Researcher: A histidine sits midway along a strand of our target, a FAS1-like dehydratase domain-containing protein from Actinomycetota, and a 67-residue minibinder lies against it.

Target: MNVIERWRSLVGERSQPVVNLVERGAVRKFAEAIGDPNPLYVDEEAAKKSRYAGLIAPPTFPRTFEYGRIEDMYWPDSGMIHGEHRVSYEHGPLKVGDEIHCYTEFKSYDEKESRGGLLGFIVLERFGEGSGGERLFTMSDTAIVTPTLRKTLGT

Starting binder: MFKITIREIHNDDKSGIEVEFEFPNGTKVYLYIDKNGKLIKEIKDKDGVSRSEIESIFRSVSSFLDL

Predicted structure:
Amino acid sequence: MNVIERWRSLVGERSQPVVNLVERGAVRKFAEAIGDPNPLYVDEEAAKKSRYAGLIAPPTFPRTFEYGRIEDMYWPDSGMIHGEHRVSYEHGPLKVGDEIHCYTEFKSYDEKESRGGLLGFIVLERFGEGSGGERLFTMSDTAIVTPTLRKTLGT
Amino acid sequence: MFKITIREIHNDDKSGIEVEFEFPNGTKVYLYIDKNGKLIKEIKDKDGVSRSEIESIFRSVSSFLDL
């Protein structure tokens, strides 16, 4: 089975979960690193009075989480181009104190003809569920496989 | 629910990111941020989001810029 065939067989596969805690100190450090001293991230008293009733994490905070790995997923060292990144939230922002079960899913592999040859498109999802199994957020990333790399991996 | 879409731009004359935010009230904000982290363009489709909310989102996505 070549790498392209292996990728197609992985569609729908998920990692084992990794549990992440939205820690007050980690949120503060992240807010400082991005230069945003928003009271909702760092001032518990102000955040309690807000519509969120407590401290929340910035929208890109899930990039700091650990996600499981999909077993037997080959990832090339070169020839991949990062495309679109999306983040969506189902129930508002993450809150300090949330315990989140995080996964990686191999979402799709597709091919499209281009002037330079056949391109590959991988979509990976990284997402988090609450303790009750409710989806809290979904991040998705598209990786583009160059025609040269796709030929090499398909042999 | 709100959504963030971030697209990397790579061409001869420009590189950077395009960001689209959709807030829970349906308001959309579009940002273009160049390779140096400078906000070049901002478009808001209606007045349902404060300046401080937009600035908070801009700062949050700055971590995507490993220049």
């Amino acid at each position: 089975m070549n790498v392209i065939e292996r990728w197609r067989s992985l569609v729908g596969e998920r990692s084992q979960p990794v549990v992440n805690l939205v820690e007050r100190g980690a949120v503060r450090k992240f807010a400082e690193a991005i230069g945003d001293p928003n009271p909702l991230y760092v001032d518990e008293e102000a955040a309690k009075k807000s519509r969120y009733a407590g401290l929340i994490a910035p929208p890109t905070f899930p990039r700091t989480f650990e996600y499981g790995r999909i077993e037997d997923m080959y990832w090339p060292d070169s020839g991949m181009i990062h495309g679109e990144h999306r983040v969506s939230y189902e129930h508002g922002p993450l809150k300090v104190g949330d315990e989140i079960h995080c996964y990686t899913e191999f979402k799709s592999y597709d091919e499209k003809e281009s002037r330079g040859g056949l391109l590959g498109f991988i979509v990976l999802e990284r997402f988090g569920e609450g303790s009750g199994g409710e989806r809290l957020f979904t991040m998705s990333d598209t990786a583009i496989v160059t025609p040269t790399l796709r030929k090499t991996l398909g042999t | 629910m709100f959504k963030i879409t971030i697209r990397e731009i790579h061409n001869d004359d420009k590189s950077g990111i395009e960001v689209e935010f959709e807030f829970p009230n349906g308001t959309k904000v579009y940002l273009y941020i160049d390779k140096n982290g400078k906000l070049i363009k901002e478009i808001k489709d209606k007045d349902g989001v404060s300046r401080s909310e937009i600035e908070s989102i801009f700062r949050s996505v700055s971590s995507f810029l490993d220049l």

How do they meet?

Modeller: Every structure and binding outcome here is computed, with no experimental measurement behind it. That histidine is target H85. The binder's first strand runs alongside it, with F2, I4 and I6 making backbone hydrogen bonds to target Y89, V87 and H85. A binder helix adds S56, R59, S60 and F64, which reach target residues including D36, T60 and R63.

Researcher: What is the expected affinity change for F2H with S56V?

Modeller: A decrease, with no reliable pose. Binder F2 packs against target P59 and Y89, while binder S56 hydrogen-bonds to target D36 and Y41. Histidine is more polar than phenylalanine, and valine has no hydroxyl, so either substitution could be responsible.

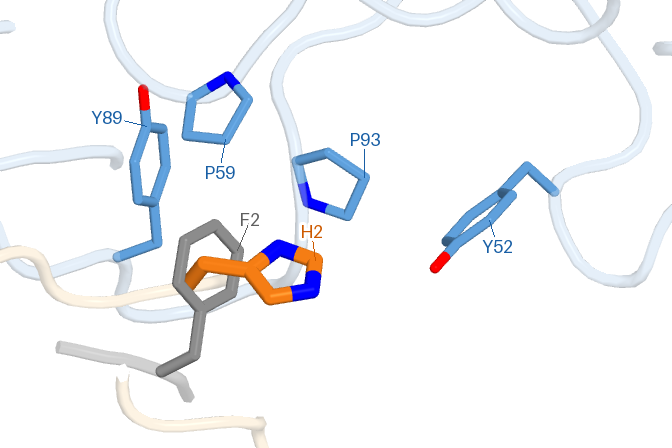
F2H laid onto the earlier pose near target Y52, P59, Y89 and P93, with the old side chain gray, the new one orange and target residues blue. In every panel, a dashed line is a polar contact in that particular model; the discussion ignores those that don't recur across predictions.

Researcher: Does F64D weaken the interaction in the model?

Modeller: Yes, it is predicted to weaken, and the binder has no clear placement. The ring of binder F64 rests against target T60, R63 and H85. A short, charged aspartate probably cannot cover that surface.

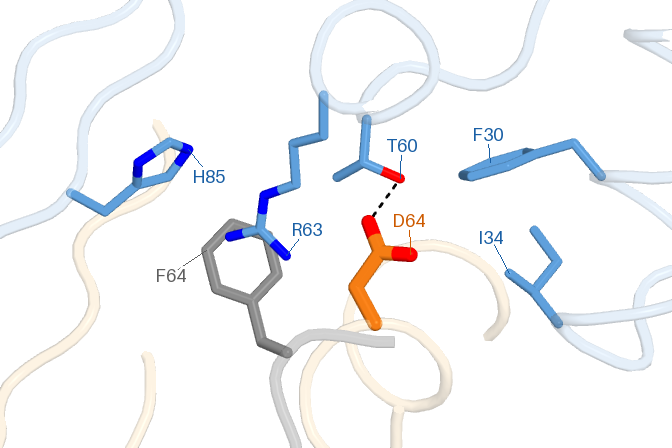
F64D beside target F30, I34, T60, R63 and H85.

Researcher: Identify the predicted impact of I4T, I6G and R7F on binding strength.

Modeller: Predicted strength decreases, and the pose is uncertain. Binder I4 and I6 pack against target P59 and H85, and binder R7 forms a salt bridge with target E84. The candidate sheds nonpolar bulk, removes that charge and puts flexible glycine in the pairing strand, and those effects cannot be separated.

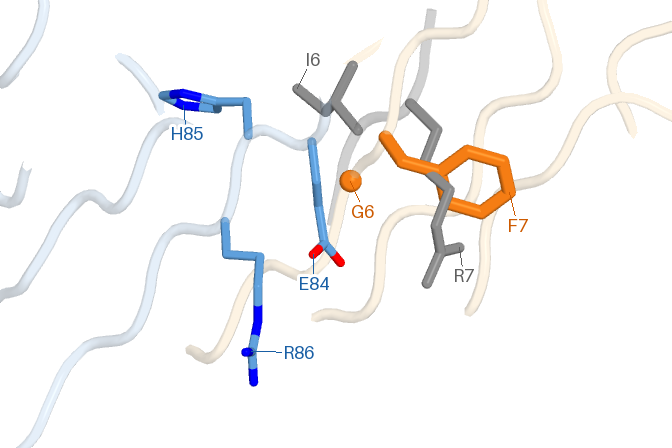
R7F and I6G near target E84, H85 and R86.

Researcher: Is modelled binding gained or reduced with T5E, I6H and F64H?

Modeller: Reduced in the model, with no dependable pose. Binder T5 lies against target E84 and R86, while binder I6 and F64 both touch target H85. Replacing both hydrophobic neighbours of H85 with histidine may be costly, though the glutamate could contribute too.

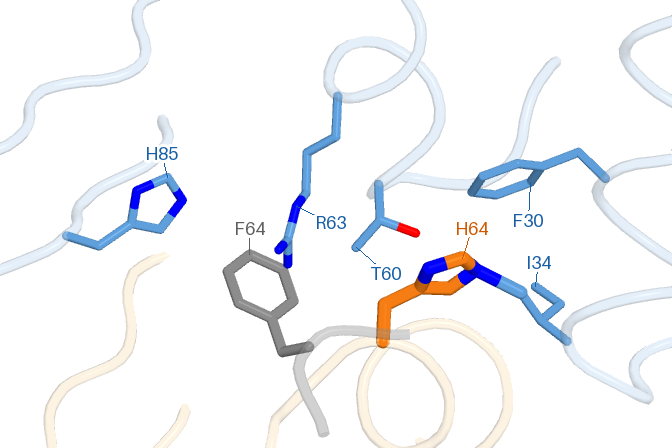
F64H among target F30, I34, T60, R63 and H85.

Researcher: Is T5K expected to make this a weaker binder?

Modeller: Yes, predicted weaker, and its position is unresolved. Lysine might pair with target E84, but target R86 is also close and could repel it. Threonine's branched side chain also favors a strand, which may matter here. The starting design remains the current lead.

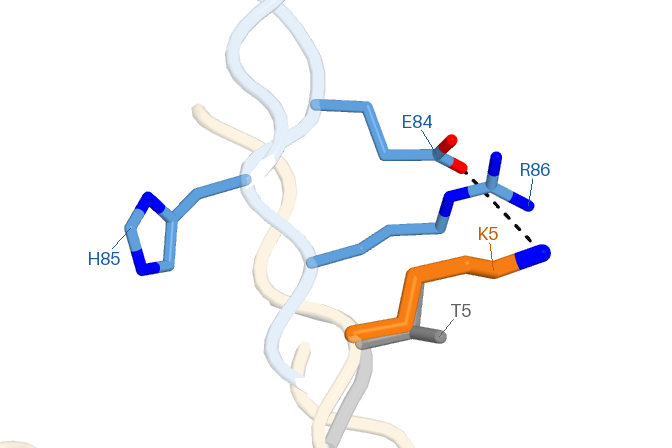
T5K next to target E84, H85 and R86.

Researcher: What affinity change is expected from R7K with E8F?

Modeller: A predicted increase, making this the current lead. Binder K7 touches target E84 without the old salt bridge. Binder E8 contacts only target H82, whereas F8 spreads across H82, G83, E84 and H85 and makes a backbone hydrogen bond to G83. Binder H10 also reaches target I81 and H82. The longer strand pairing plausibly explains the gain, although neither substitution appears alone.

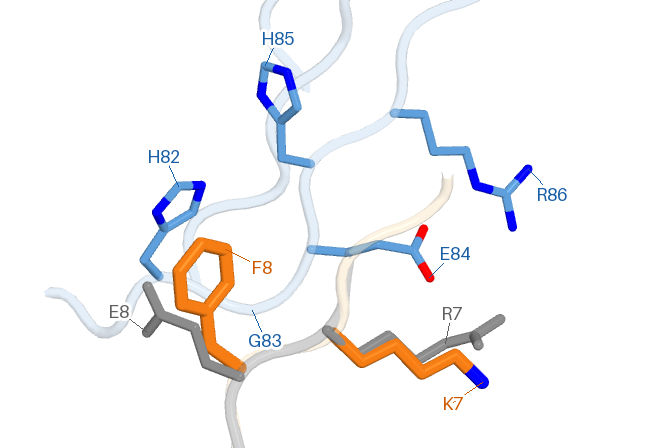
E8F and R7K along target H82, G83, E84, H85 and R86.

Researcher: Does F2M weaken the predicted interaction?

Modeller: No, it is predicted to tighten, and M2 joins the current lead. Methionine keeps the packing against target P59 and Y89 and the backbone bond to Y89, while giving up the ring's contacts with target G92 and P93. Binder M1 picks up target S88. A flexible nonpolar chain may fit more comfortably, but the contacts offer no clear explanation.

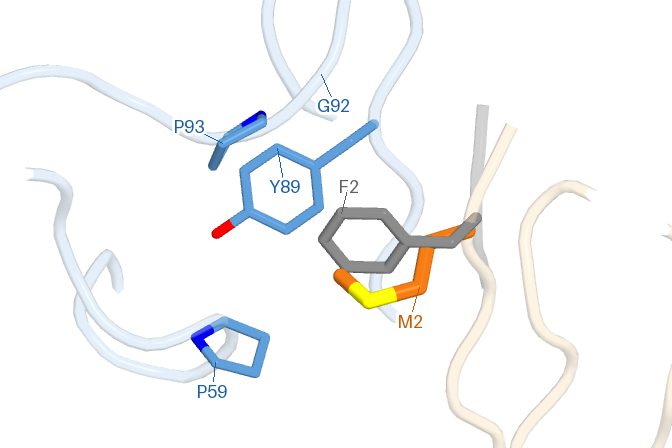
F2M near target P59, Y89, G92 and P93.

Researcher: Identify the impact of I6P on computed binding.

Modeller: Computed binding strength falls sharply, leaving no trustworthy pose. Binder I6 pairs with target H85 through its backbone. Proline lacks an amide hydrogen and bends strands, so it probably disrupts the middle of the pairing.

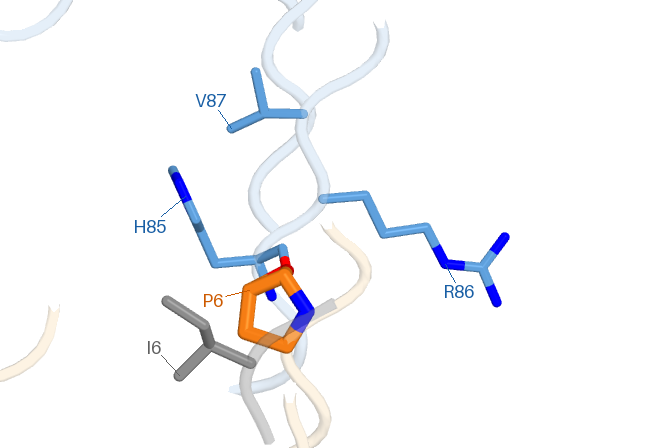
I6P opposite target H85, R86 and V87.

Researcher: Is predicted binding gained or reduced with I6H and S60Y?

Modeller: Greatly reduced in the prediction, and the binder finds no settled position. Histidine again replaces the isoleucine against target H85. Binder S60 lies close enough to target T60 for a backbone hydrogen bond, so tyrosine may crowd the helix. Either could be at fault.

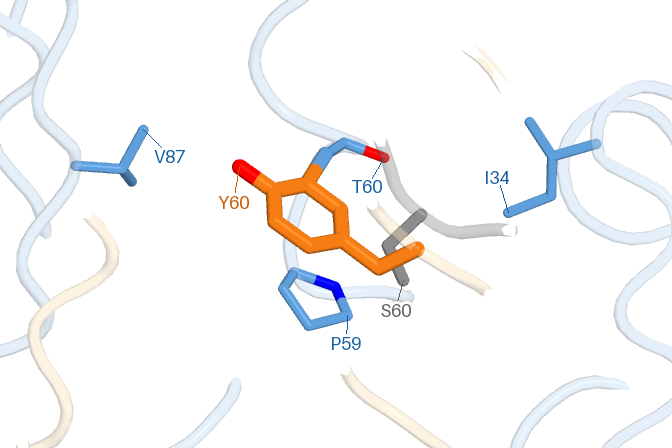
S60Y near target I34, P59, T60 and V87.

Researcher: Do I4L, E20L and F64V make a weaker binder in the model?

Modeller: No, predicted binding is about the same, and the current lead stays. Binder L4 keeps its hold on target V87 but leaves target P59, which binder F21 now touches. Binder V64 retains target R63 but loses H85, and binder position 20 has no steady contact either way. Gains and losses may be cancelling.

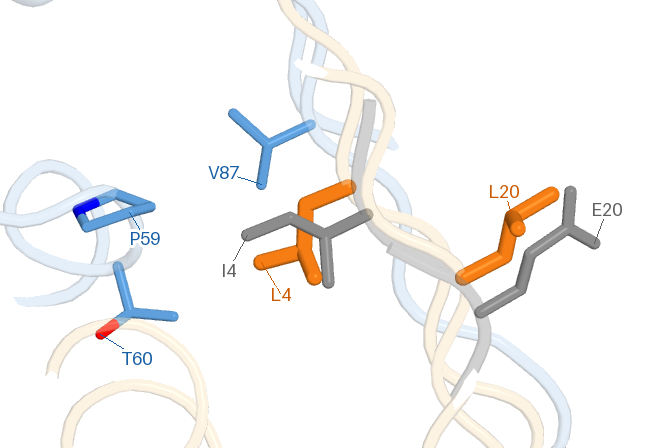
I4L and E20L, with target P59, T60 and V87.

Researcher: What is the expected affinity change for F64E?

Modeller: A predicted decrease. Glutamate forms a salt bridge with target R63, but the ring's packing against R63 and H85 disappears, as does the hydrogen bond from binder S63 to target R63. Together with F64D, this suggests that nonpolar coverage is worth more here than a complementary charge.

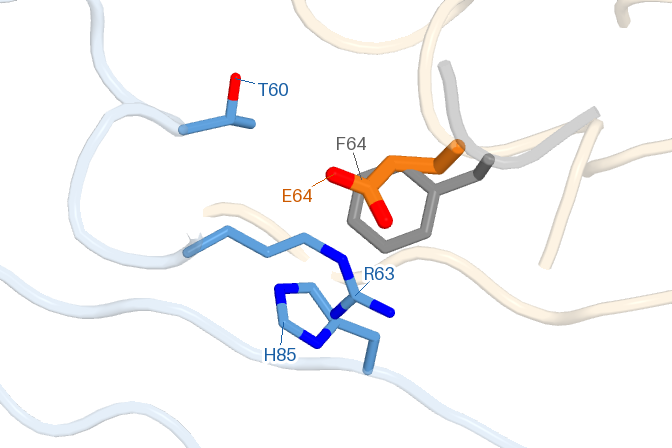
F64E facing target T60, R63 and H85.

Researcher: Do K7E, H10D and S60D weaken the modelled interaction?

Modeller: Yes, it weakens in the model, and the pose changes. Binder E7 forms a salt bridge with target R86 but sits near the like-charged target E84. Binder D10 loses the histidine's contacts with target I81 and H82. Binder D60 leaves target T60 for L40, R51 and Y52, bridging to R51. These new charge pairs apparently fail to compensate for the old arrangement.

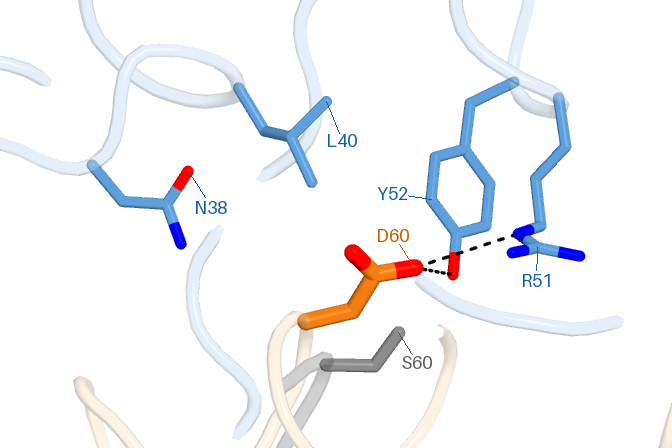
S60D near target N38, L40, R51 and Y52, with the old binder laid onto the new pose.

Researcher: Identify the predicted impact of I4L alone.

Modeller: Predicted binding strength increases, and L4 enters the current lead. Leucine keeps both the backbone bond and the packing with target V87. It releases target P59, which binder F21 takes up, while binder M2 shifts from P59 to target P93. The different branching may let these side chains nest better. It also suggests that E20L, F64V or both offset this benefit in the earlier candidate.

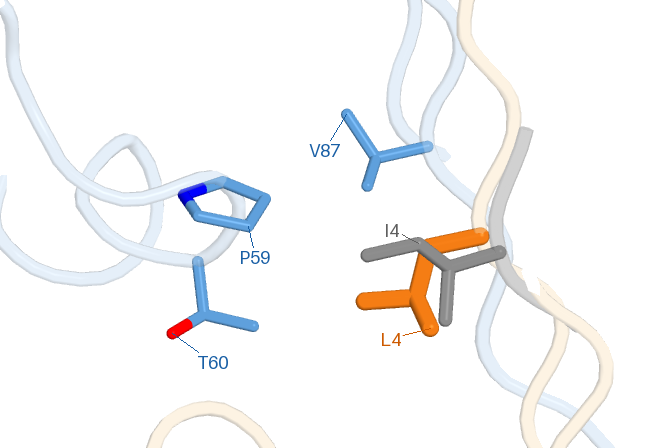
I4L beside target P59, T60 and V87.

Researcher: Is computed binding gained or reduced with T5V, I6V and S52Q?

Modeller: Gained in the model, so all three pass into the current lead. Binder V5 packs against target E84 and R86, where threonine now touches only E84. Binder V6 keeps the backbone bond to target H85 but loses the side-chain packing. Binder Q52 just grazes target D36 and N38, which serine does not steadily reach. Valine's preference for strands may help, but no single substitution can take the credit.

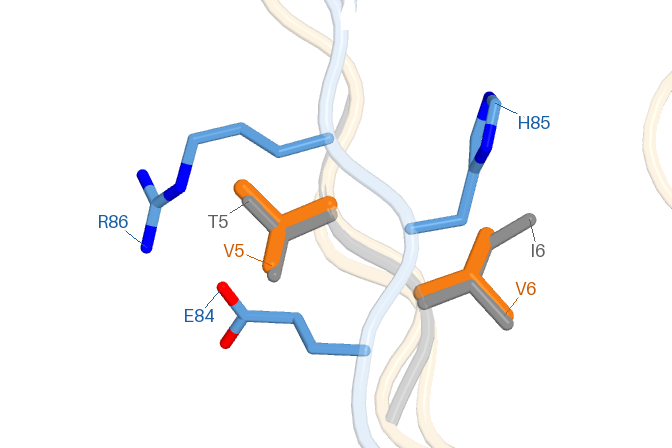
T5V and I6V along target E84, H85 and R86.

Researcher: Are F21W and R59K expected to make a weaker binder?

Modeller: Yes, predicted weaker. Binder W21 still touches target P59, though with a bulkier ring. Binder R59 lies across target I34, G35 and D36; lysine loses I34 but hydrogen-bonds to the G35 backbone. These modest contact changes do not reveal which substitution is costly.

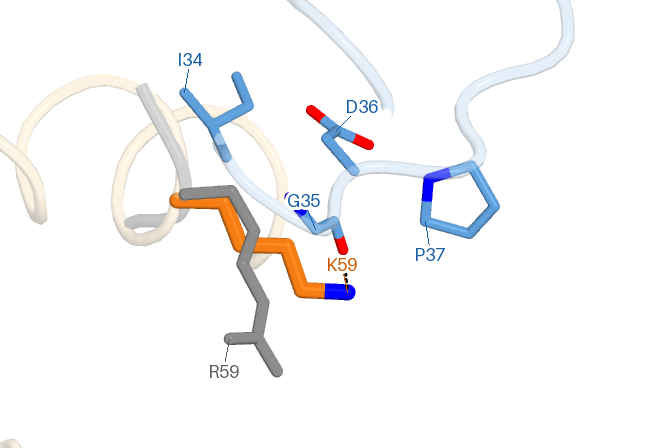
R59K near target I34, G35, D36 and P37.

Researcher: What affinity change is expected with K3E, Y30R and R59K?

Modeller: None to speak of in the prediction, so the current lead stands. Binder K3 simply rests on target S88, whereas E3 hydrogen-bonds to it and forms a salt bridge with target R86. Binder position 30 makes no lasting contact, and binder K59 behaves as before. That casts some suspicion on F21W in the previous candidate, unless the other substitutions mask a cost from lysine.

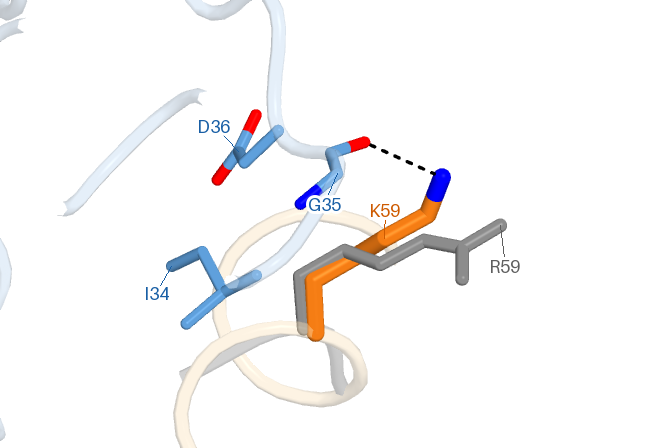
R59K against target I34, G35 and D36.

Researcher: Do K3E and G16T weaken the computed interaction?

Modeller: No, it is predicted to be essentially unaffected, and neither is kept. Binder E3 again bonds to target R86 and S88, while binder position 16 has no steady contact with the target. Those polar bonds may barely repay the cost of displacing water.

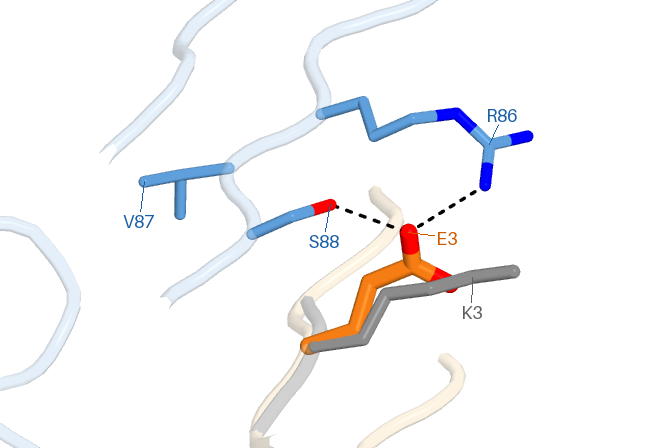
K3E beside target R86, V87 and S88.

Researcher: Identify the impact of L4E and R59A on predicted binding.

Modeller: Predicted strength drops steeply. Binder E4 keeps the backbone bond to target V87 but loses the packing, placing a charge by a nonpolar surface. Binder A59 touches only target D36, giving up I34 and G35, and binder S56 loses its hydrogen bond to target N38. Strand and helix both lose contacts, so both substitutions may contribute.

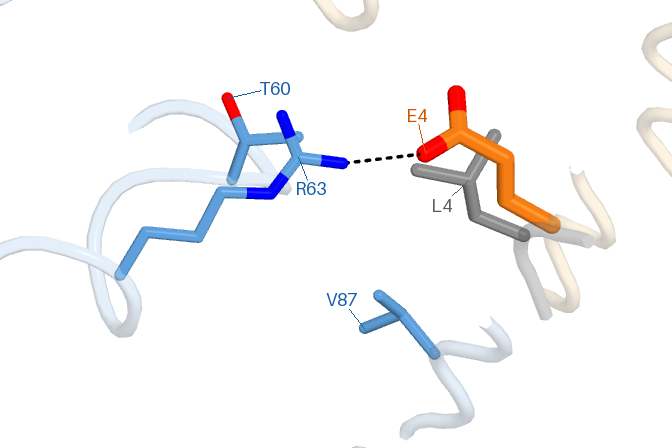
L4E near target T60, R63 and V87.

Researcher: Which design comes out best overall?

Modeller: The one carrying F2M, I4L, T5V, I6V, R7K, E8F and S52Q. It is predicted to bind far better than the start, with a confidently modelled interface.

Final binder: MMKLVVKFIHNDDKSGIEVEFEFPNGTKVYLYIDKNGKLIKEIKDKDGVSRQEIESIFRSVSSFLDL

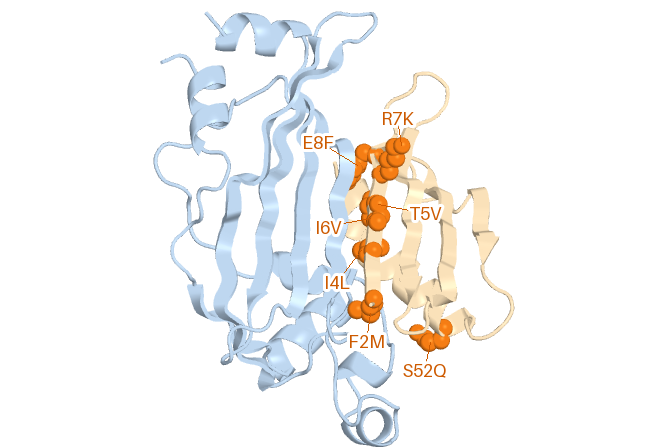
The whole final complex, with the target pale blue, the binder pale orange and side chains that differ from the start as orange spheres.

Researcher: What does this target want from a binder?

Modeller: The predictions favor an unbroken strand, with binder positions 2, 4, 6 and 8 pairing with target Y89, V87, H85 and G83. They favor methionine at 2 and leucine at 4. With less certainty, since these come in combinations, they favor small branched residues at 5 and 6 and phenylalanine at 8. Binder H10 extends the contact to target I81 and H82, and binder F21 covers target P59.

On the binder helix, the favored design keeps small polar serines at 56 and 60, a long side chain at 59 across target I34 to D36, and phenylalanine at 64 against target R63 and H85.

The predictions argue against proline at binder position 6, lysine at 5 and acids at 64. More tentatively, they disfavor glycine or histidine at 6, polar residues at 4, and bulk or charge at 60. No candidate that adds a salt bridge improves predicted binding, so backbone pairing and well-fitted nonpolar packing come first.